Target, a DUF2147 domain-containing protein from Alphaproteobacteria: MLKTILTSAVLAGALIITSATMSFAGDATGDWVRPNGASKIRISPCGSSLCGKLIWLRDPRNDTKNPDAAKRDRPLLGVQIVQAMKPTDKDNQWKGKVYNAEDGKTYTGFIELTSTNALKLEGCVMGGLICKGETWKRVQ
Starting binder, a 71-residue minibinder: MEEEEEEEELEELEKIAAALALIYEQFIEDGDDDAEVRIELPNGTEFRFKGADELRKAIRMLLEEARKRRQ

A model of the two together, with the target as the first chain:
Amino acid sequence: MLKTILTSAVLAGALIITSATMSFAGDATGDWVRPNGASKIRISPCGSSLCGKLIWLRDPRNDTKNPDAAKRDRPLLGVQIVQAMKPTDKDNQWKGKVYNAEDGKTYTGFIELTSTNALKLEGCVMGGLICKGETWKRVQ
Amino acid sequence: MEEEEEEEELEELEKIAAALALIYEQFIEDGDDDAEVRIELPNGTEFRFKGADELRKAIRMLLEEARKRRQ
């Protein structure tokens, strides 16, 4: 009787535990390396959004193309290039802004988990109609 | 009404080609063999191109189409 009750409660608790062990889908946080190996970003929560900053550069350099002259002498290391990413209607996709240090411009941006260890990062023009992007790999 | 739609479609095609040419310049400057471009046309059709060579061919195709429509 006690084993049967505990088994039933454990099955209900196991269902709760099973729910707690639901797959880790849609988590874009973590460290990601660019396909060419030249940089790594760390994506982390920023308020209700996701943000991403440069945490490593093969060729460290300053933010010399920034439109704000006061920022041009700062290192690119630590610069937030993925900004204010919010979920879209599409699963595993977020929309926000992406700063491109190569031209100093900020674009409409998307990040998308194409798999657990693959993150597509895009910058867009024409309101998101034309996008250029690369698939970054999760740093293990 | 049909004339207006054709002119709007041609203008959009030319805007798309110009935007792609700017993106192609980024491919050359950055050397991004792993980069992909996706394009959503006015009718909702989506195209994807990987690398500078595929993008260059797409730009040529769009510009040739625009040239034909202008005569």
């Amino acid at each position: 009787m006690l084993k049967t009750i505990l088994t039933s409660a454990v099955l209900a608790g196991a269902l709760i535990i099973t729910s707690a062990t639901m797959s880790f889908a849609g988590d874009a946080t973590g460290d990601w390396v660019r396909p060419n190996g030249a940089s790594k970003i760390r994506i982390s929560p920023c308020g209700s959004s996701l943000c991403g900053k440069l945490i490593w550069l093969r060729d460290p350099r300053n933010d010399t193309k920034n439109p704000d002259a006061a920022k041009r002498d700062r290192p690119l290391l630590g610069v937030q290039i993925v900004q204010a990413m919010k979920p879209t209607d599409k699963d595993n996709q977020w929309k926000g802004k992406v700063y491109n240090a190569e031209d100093g411009k900020t674009y409409t941006g998307f990040i998308e988990l194409t798999s657990t260890n693959a993150l597509k990062l895009e910058g867009c023009v024409m309101g998101g109609l034309i996008c250029k992007g690369e698939t970054w790999k999760r740093v293990q | 009404m049909e004339e207006e739609e054709e002119e709007e479609e041609l203008e959009e095609l030319e805007k798309i080609a110009a935007a792609l040419a700017l993106i192609y310049e980024q491919f050359i400057e950055d050397g991004d063999d792993d980069a992909e471009v996706r394009i959503e046309l006015p009718n909702g059709t989506e195209f994807r191109f990987k690398g500078a060579d595929e993008l260059r061919k797409a730009i040529r195709m769009l510009l040739e189409e625009a040239r034909k429509r202008r005569q």

The site lay along a target strand running from Leu129 to Glu134, with Glu122 and Lys120 on strands nearby and Pro35 and Glu102 in loops. It mixed greasy residues, such as Ile130, with charged ones, such as Lys132.

The starting binder met it with helix 1, the loop after it, and strand 1. In strand 1, binder residues Glu36, Arg38 and Glu40 made backbone hydrogen bonds with target Gly133, Cys131 and Leu129. The side chain of binder Arg38 also formed a salt bridge with target Glu122. From the helix, binder Ile16 sat against target Ile130, while Ile23 and Phe27 lay on Lys132. Some charges were poorly matched: binder Asp30 was near target Glu102, and binder Asp32 near target Glu134, negative beside negative.

The complexes were all modelled, and the changes in binding were computed from those models, not measured. Each variant was compared with the running best, which at the outset was the starting binder.

## Variant 1: p.Ile16Val

The first variant carried p.Ile16Val, in helix 1. Its predicted affinity was lower, so the starting binder remained the running best. Ile16 had rested against target Ile130; with valine, the model no longer settled on a clear binding arrangement. Valine is smaller by one carbon, and it may have filled the space beside Ile130 less well.

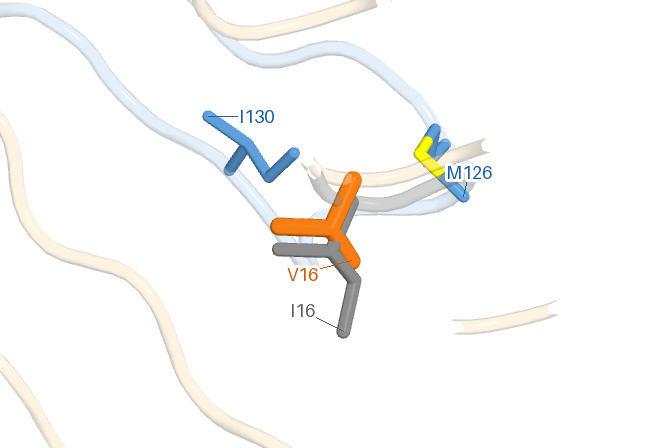
Close-up of p.Ile16Val, with the old side chain in gray, the new one in orange, and target residues Met126 and Ile130 in blue. Each close-up shows one of several predicted models, with close polar atoms joined by dashes; some don't hold up in repeat predictions, and the text doesn't count them.

## Variant 2: p.Glu36Leu

Next came p.Glu36Leu, at the start of strand 1. Predicted affinity fell sharply, and the mutation was not kept. Glu36 had made a backbone hydrogen bond with target Gly133, but the leucine variant gave no dependable interface to compare. Leucine is greasy, and this position near target Lys120 probably suits a polar side chain better.

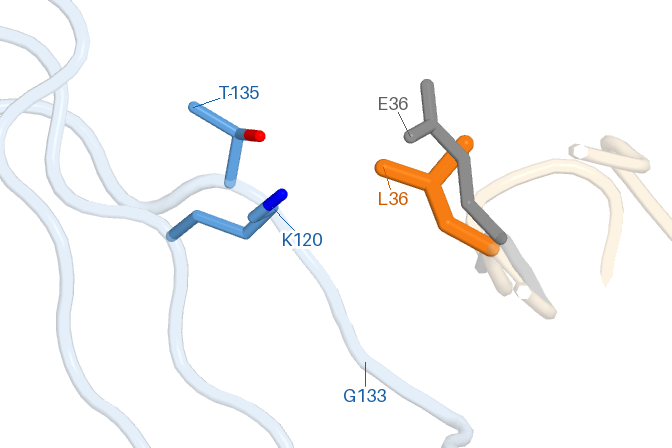
Close-up of p.Glu36Leu near target residues Lys120, Gly133 and Thr135.

## Variant 3: p.Asp34Tyr/p.Ile39Val/p.Glu40Ile

This variant combined p.Asp34Tyr in the loop with p.Ile39Val and p.Glu40Ile in strand 1. Predicted affinity rose, and all three mutations were carried forward in a new running best. Asp34 had touched only target Pro35, whereas Tyr34 also reached Asn36 and Glu134. Val39 stayed against Ile130, and Ile40 kept both its backbone bond and its packing with Leu129. A salt bridge between binder Asp30 and target Lys132 was lost. The broad tyrosine ring may have helped by covering more of the target, but the three mutations were not separated.

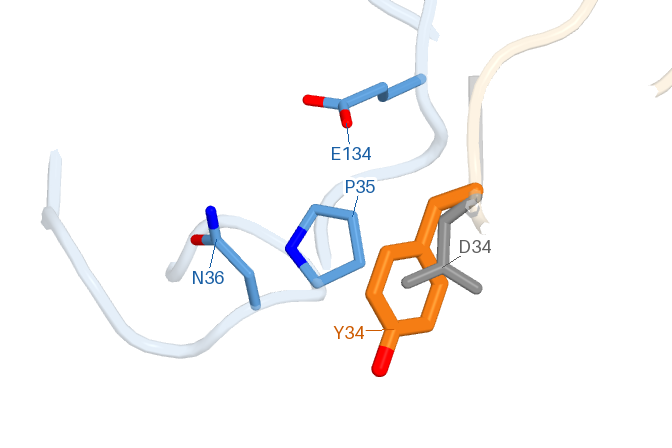
Close-up of p.Asp34Tyr with target residues Pro35, Asn36 and Glu134.

## Variant 4: p.Asp30Asn/p.Tyr34Trp/p.Glu36Gln

Here the mutations were p.Asp30Asn at the end of helix 1, p.Tyr34Trp in the loop and p.Glu36Gln in strand 1. Predicted affinity hardly moved, and the running best stayed in place. Asn30 had no steady partner. Trp34 kept target Pro35 and Glu134 but let go of Asn36. Gln36 lost the salt bridge that Glu36 had formed with target Lys120 in the running best, yet held the backbone bond to Gly133. Elsewhere, binder Gln26 gained a hydrogen bond to Lys132 as Ala35 lost its contact there. These small gains and losses may have offset one another.

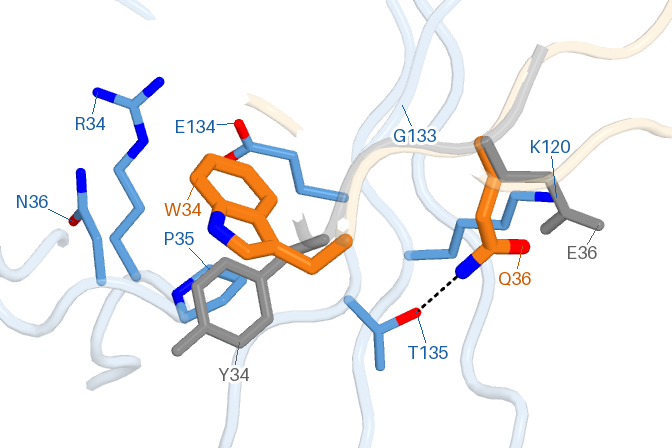
Close-up of p.Tyr34Trp and p.Glu36Gln with target residues Arg34, Pro35, Asn36, Lys120, Gly133, Glu134 and Thr135.

## Variant 5: p.Glu11Gly

The single mutation p.Glu11Gly fell in helix 1. Predicted affinity was about level with the running best, which did not change. Neither glutamate nor glycine had a steady contact with the target, which probably explains the small effect. The one difference noted elsewhere was binder Arg48 coming near target Lys90, positive beside positive.

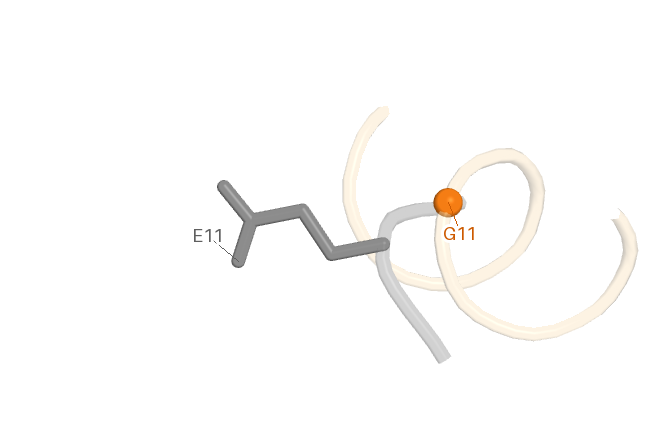
Close-up of p.Glu11Gly, with no target residue near enough to be drawn.

## Variant 6: p.Asp32Trp/p.Tyr34Lys/p.Val39Glu

Two loop mutations, p.Asp32Trp and p.Tyr34Lys, were joined by p.Val39Glu in strand 1. Predicted affinity dropped by a large margin, and none was kept. The running best had Tyr34 across target Pro35, Asn36 and Glu134, and Val39 against Ile130; the variant's own placement was too uncertain to read. One plausible cause was a charged glutamate facing greasy Ile130, though the other two mutations could have contributed.

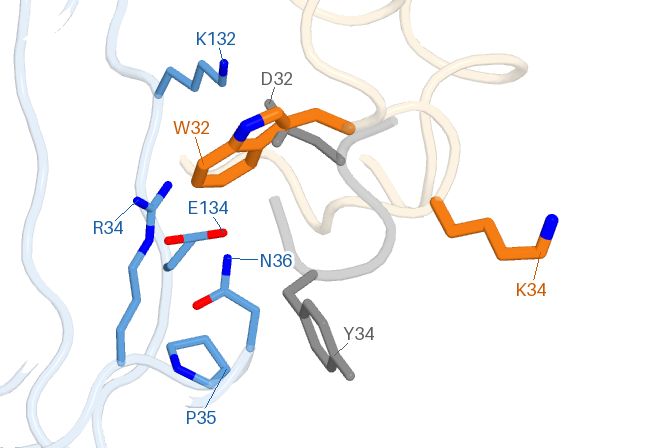
Close-up of p.Asp32Trp and p.Tyr34Lys, laid onto the earlier design's pose, with target residues Arg34, Pro35, Asn36, Lys132 and Glu134.

## Variant 7: p.Leu10Ile/p.Gln26Phe/p.Asp30Tyr

All three mutations lay in helix 1: p.Leu10Ile, p.Gln26Phe and p.Asp30Tyr. The predicted affinity was far lower, leaving the running best as it was. Leu10 had no steady target contact, Gln26 only grazed Lys132, and Asp30 sat near like-charged Glu102. No trustworthy arrangement emerged for the variant. Since little of value was lost on paper, the contacts do not explain the fall.

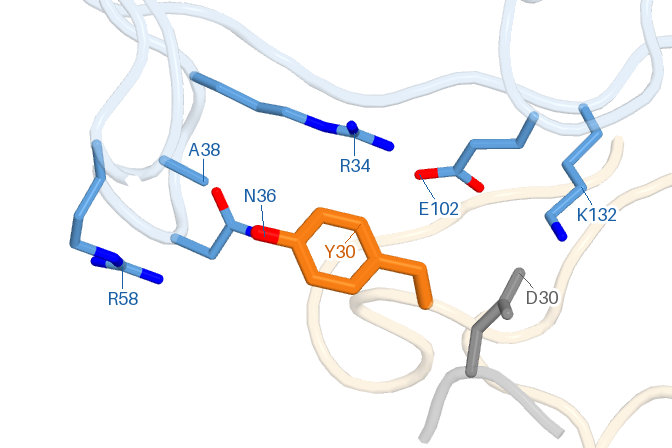
Close-up of p.Asp30Tyr with target residues Arg34, Asn36, Ala38, Arg58, Glu102 and Lys132.

## Variant 8: p.Glu12Asp/p.Leu20His/p.Glu36Asp

This one paired two helix 1 mutations, p.Glu12Asp and p.Leu20His, with p.Glu36Asp in strand 1. Predicted affinity was much reduced, and the running best held. Leu20 had packed against target Ile130, and Glu36 had bridged to Lys120 while its backbone bonded with Gly133. Glu12 had made only a marginal contact with Leu129. The new interface could not be resolved. Polar histidine may have been a poor neighbor for Ile130, but the three mutations came together.

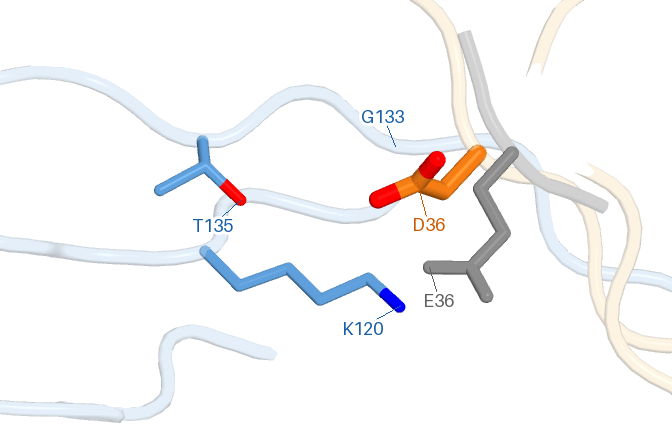
Close-up of p.Glu36Asp with target residues Lys120, Gly133 and Thr135.

## Variant 9: p.Glu36Asp/p.Arg38Leu/p.Ile40Tyr

Strand 1 took all three mutations: p.Glu36Asp, p.Arg38Leu and p.Ile40Tyr. Predicted affinity fell heavily, so nothing was carried forward. The old residues had made backbone bonds with target Gly133, Cys131 and Leu129, and Arg38 had added its salt bridge with Glu122. The model offered no reliable replacement for that network. Leucine has no charge with which to answer Glu122, a likely part of the loss.

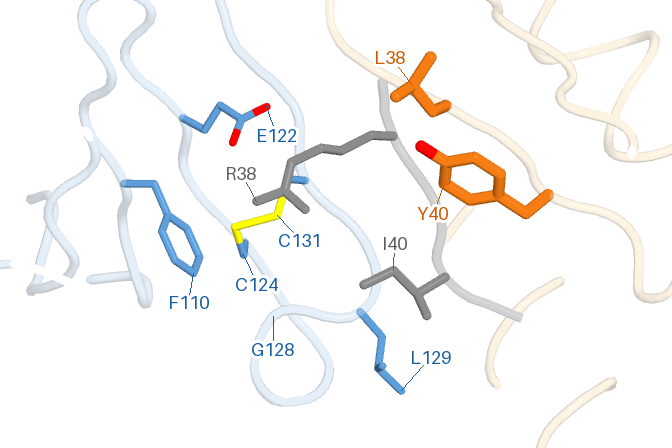
Close-up of p.Arg38Leu and p.Ile40Tyr, laid onto the earlier design's pose, with target residues Phe110, Glu122, Cys124, Gly128, Leu129 and Cys131.

## Variant 10: p.Ala35Ser

The mutation p.Ala35Ser stood alone in the loop before strand 1. Predicted affinity was higher, and Ser35 joined the running best. Both alanine and serine lay against target Lys132, so the listed contact was the same before and after. Serine adds a small polar hydroxyl, but the contacts do not show why that helped.

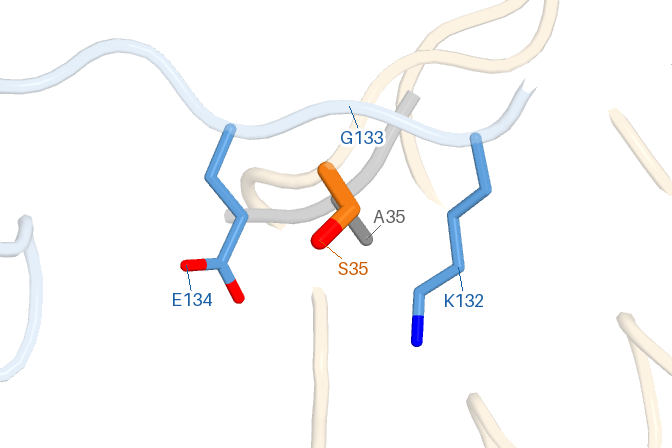
Close-up of p.Ala35Ser with target residues Lys132, Gly133 and Glu134.

## Variant 11: p.Leu20Met/p.Gln26Trp/p.Tyr34Phe

Helix 1 carried p.Leu20Met and p.Gln26Trp, and the loop carried p.Tyr34Phe. Predicted affinity was far below that of the running best, which was retained. Met20 only brushed target Ile130, where Leu20 had packed firmly. Trp26 touched Lys132 no better than Gln26 had, and Phe34 kept Pro35 and Glu134. Binder Ile40 also lost its packing on Leu129, and Arg38 drew near like-charged Lys120. The weaker greasy contacts probably mattered, with no single mutation to blame.

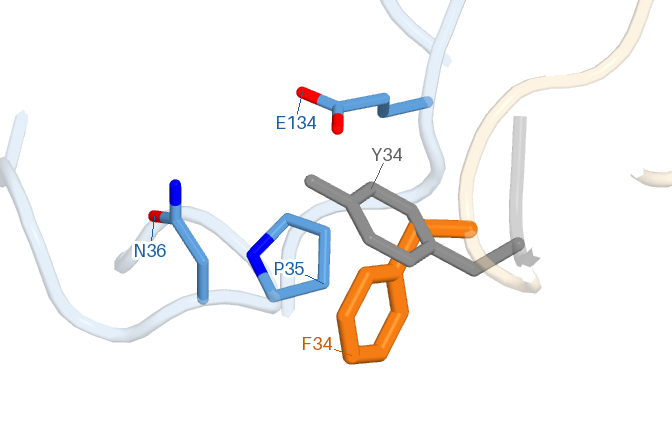
Close-up of p.Tyr34Phe with target residues Pro35, Asn36 and Glu134.

## Variant 12: p.Tyr34Asn/p.Arg38Phe/p.Glu46Phe

The set here was p.Tyr34Asn in the loop, p.Arg38Phe in strand 1 and p.Glu46Phe in strand 2. Predicted affinity sank by a wide margin, and the running best was unchanged. Tyr34 had covered target Pro35 and Glu134, Arg38 had bridged to Glu122, and Glu46 had touched nothing steadily. No firm pose was found afterward. Uncharged phenylalanine could not replace arginine's salt bridge, which may account for some of the fall.

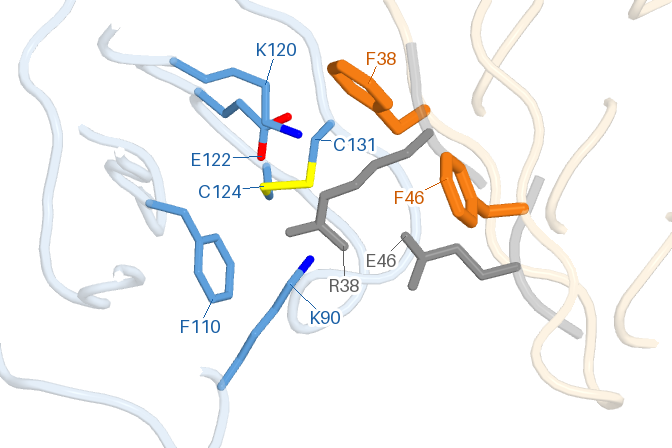
Close-up of p.Arg38Phe and p.Glu46Phe with target residues Lys90, Phe110, Lys120, Glu122, Cys124 and Cys131.

## Variant 13: p.Leu20Val/p.Phe27Trp/p.Arg38Leu

Two helix 1 mutations, p.Leu20Val and p.Phe27Trp, came with p.Arg38Leu in strand 1. Predicted affinity was again very much lower, and the mutations were dropped. This time the interface could be read. Val20 scarcely met target Ile130, while Trp27 still lay on Lys132. Leu38 kept the backbone bond with Cys131 but lost both the packing and the salt bridge with Glu122. That missing charge pair is a reasonable suspect, alongside the weakened contact at position 20.

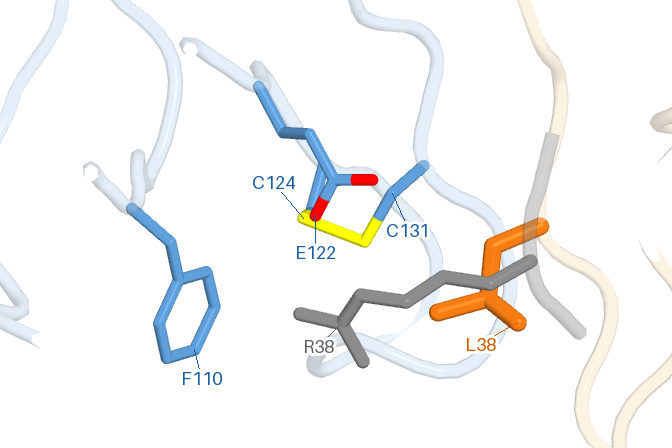
Close-up of p.Arg38Leu with target residues Phe110, Glu122, Cys124 and Cys131.

## Variant 14: p.Asp30Lys

A single mutation, p.Asp30Lys, sat at the end of helix 1. Predicted affinity was essentially unchanged, and the running best was not replaced. Asp30 had lacked a steady partner, whereas Lys30 formed a salt bridge with target Glu102. The opposite charges matched, but the new pair may have added little overall.

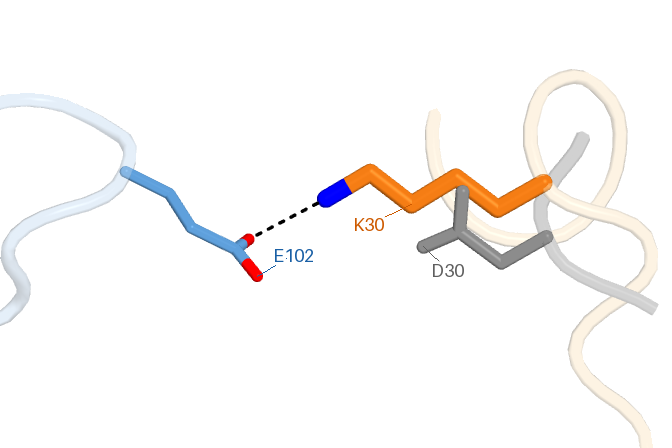
Close-up of p.Asp30Lys with target residue Glu102.

## Variant 15: p.Lys15Tyr/p.Tyr34Phe/p.Arg38Pro

The mutations were p.Lys15Tyr in helix 1, p.Tyr34Phe in the loop and p.Arg38Pro in strand 1. Predicted affinity plunged, and the running best carried on. Lys15 had merely skimmed target Met126, but Arg38 had held Glu122 and Cys131. The variant's position on the target remained unclear. Proline is usually a poor fit within a strand, which may have contributed.

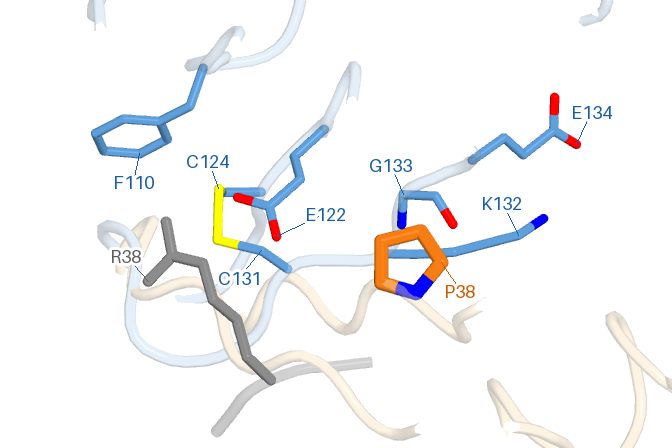
Close-up of p.Arg38Pro, laid onto the earlier design's pose, with target residues Phe110, Glu122, Cys124, Cys131, Lys132, Gly133 and Glu134.

## Variant 16: p.Phe49Tyr

Strand 2 carried p.Phe49Tyr alone. Predicted affinity stayed about the same, and so did the running best. Neither aromatic residue had a steady contact with the target, which fits the lack of effect.

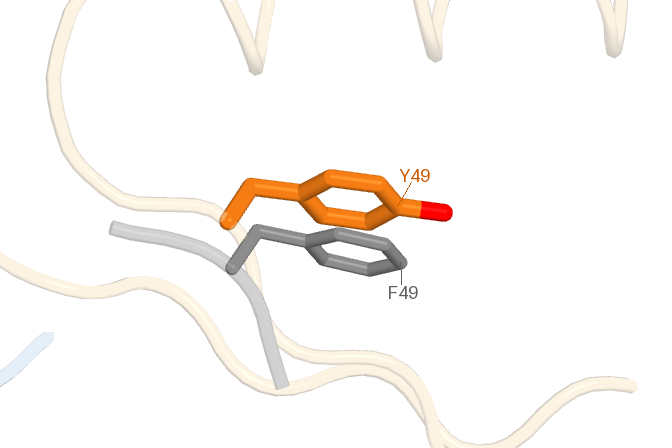
Close-up of p.Phe49Tyr, with no target residue near enough to be drawn.

## Variant 17: p.Phe27Met/p.Asp30Lys/p.Arg60Glu

This variant joined p.Phe27Met and p.Asp30Lys in helix 1 with p.Arg60Glu in helix 2. Predicted affinity was higher, and all three mutations entered the running best. Met27 still lay on target Lys132, Lys30 again paired with Glu102, and residue 60 touched nothing steadily before or after. Binder Ile16 gained packing on Met126, and Asp32 gained a salt bridge with Lys132. Those added contacts may have helped. Lys30 alone had changed little, so the gain came from the other mutations or from the combination.

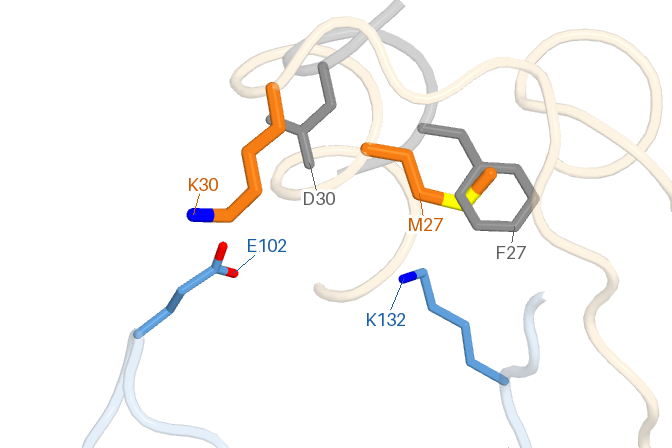
Close-up of p.Phe27Met and p.Asp30Lys with target residues Glu102 and Lys132.

## The overall best

The last variant was the overall best, with a predicted affinity far higher than that of the starting binder. It carried Met27, Lys30, Tyr34, Ser35, Val39, Ile40 and Glu60.

Final binder: MEEEEEEEELEELEKIAAALALIYEQMIEKGDDYSEVRVILPNGTEFRFKGADELRKAIEMLLEEARKRRQ

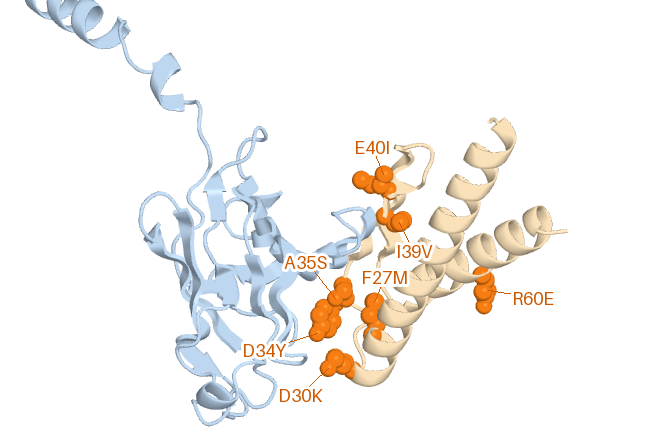
The whole final complex, with the target in pale blue, the binder in pale orange, and the side chains that differ from the start as orange spheres.

## What this target wants from a binder

The predictions favored a strand laid along target residues Leu129 to Gly133, with its backbone bonds intact. Within it, position 38 appeared to need arginine for Glu122: leucine, phenylalanine and proline all appeared in variants that fell sharply, though always with other mutations. Position 36 favored a polar residue. Glutamate served well and glutamine was tolerated in a combination, while leucine alone was costly and aspartate appeared only in losing sets. Positions 39 and 40 suited valine and isoleucine, facing Ile130 and Leu129; a charge at 39 or a tyrosine at 40 came with large losses.

In the helix, isoleucine at 16 was favored over valine, and leucine at 20 was the safest choice beside Ile130. Position 27 needed a side chain that could lie on Lys132, with methionine part of the best combination. Lysine at 30 matched Glu102, but brought little by itself. Aspartate at 32 could pair with Lys132.

In the loop, a broad aromatic at 34 suited Pro35 and its neighbors. Tyrosine had the best support, tryptophan held level in a combination, and phenylalanine's part in two losing sets remained unresolved. Serine at 35 was a clear predicted gain without a clear cause.

The predictions therefore advise against uncharged residues opposite Glu122, charged or polar ones against Ile130, and greasy ones at position 36. Changes away from the target, as at positions 11 and 49, made little difference.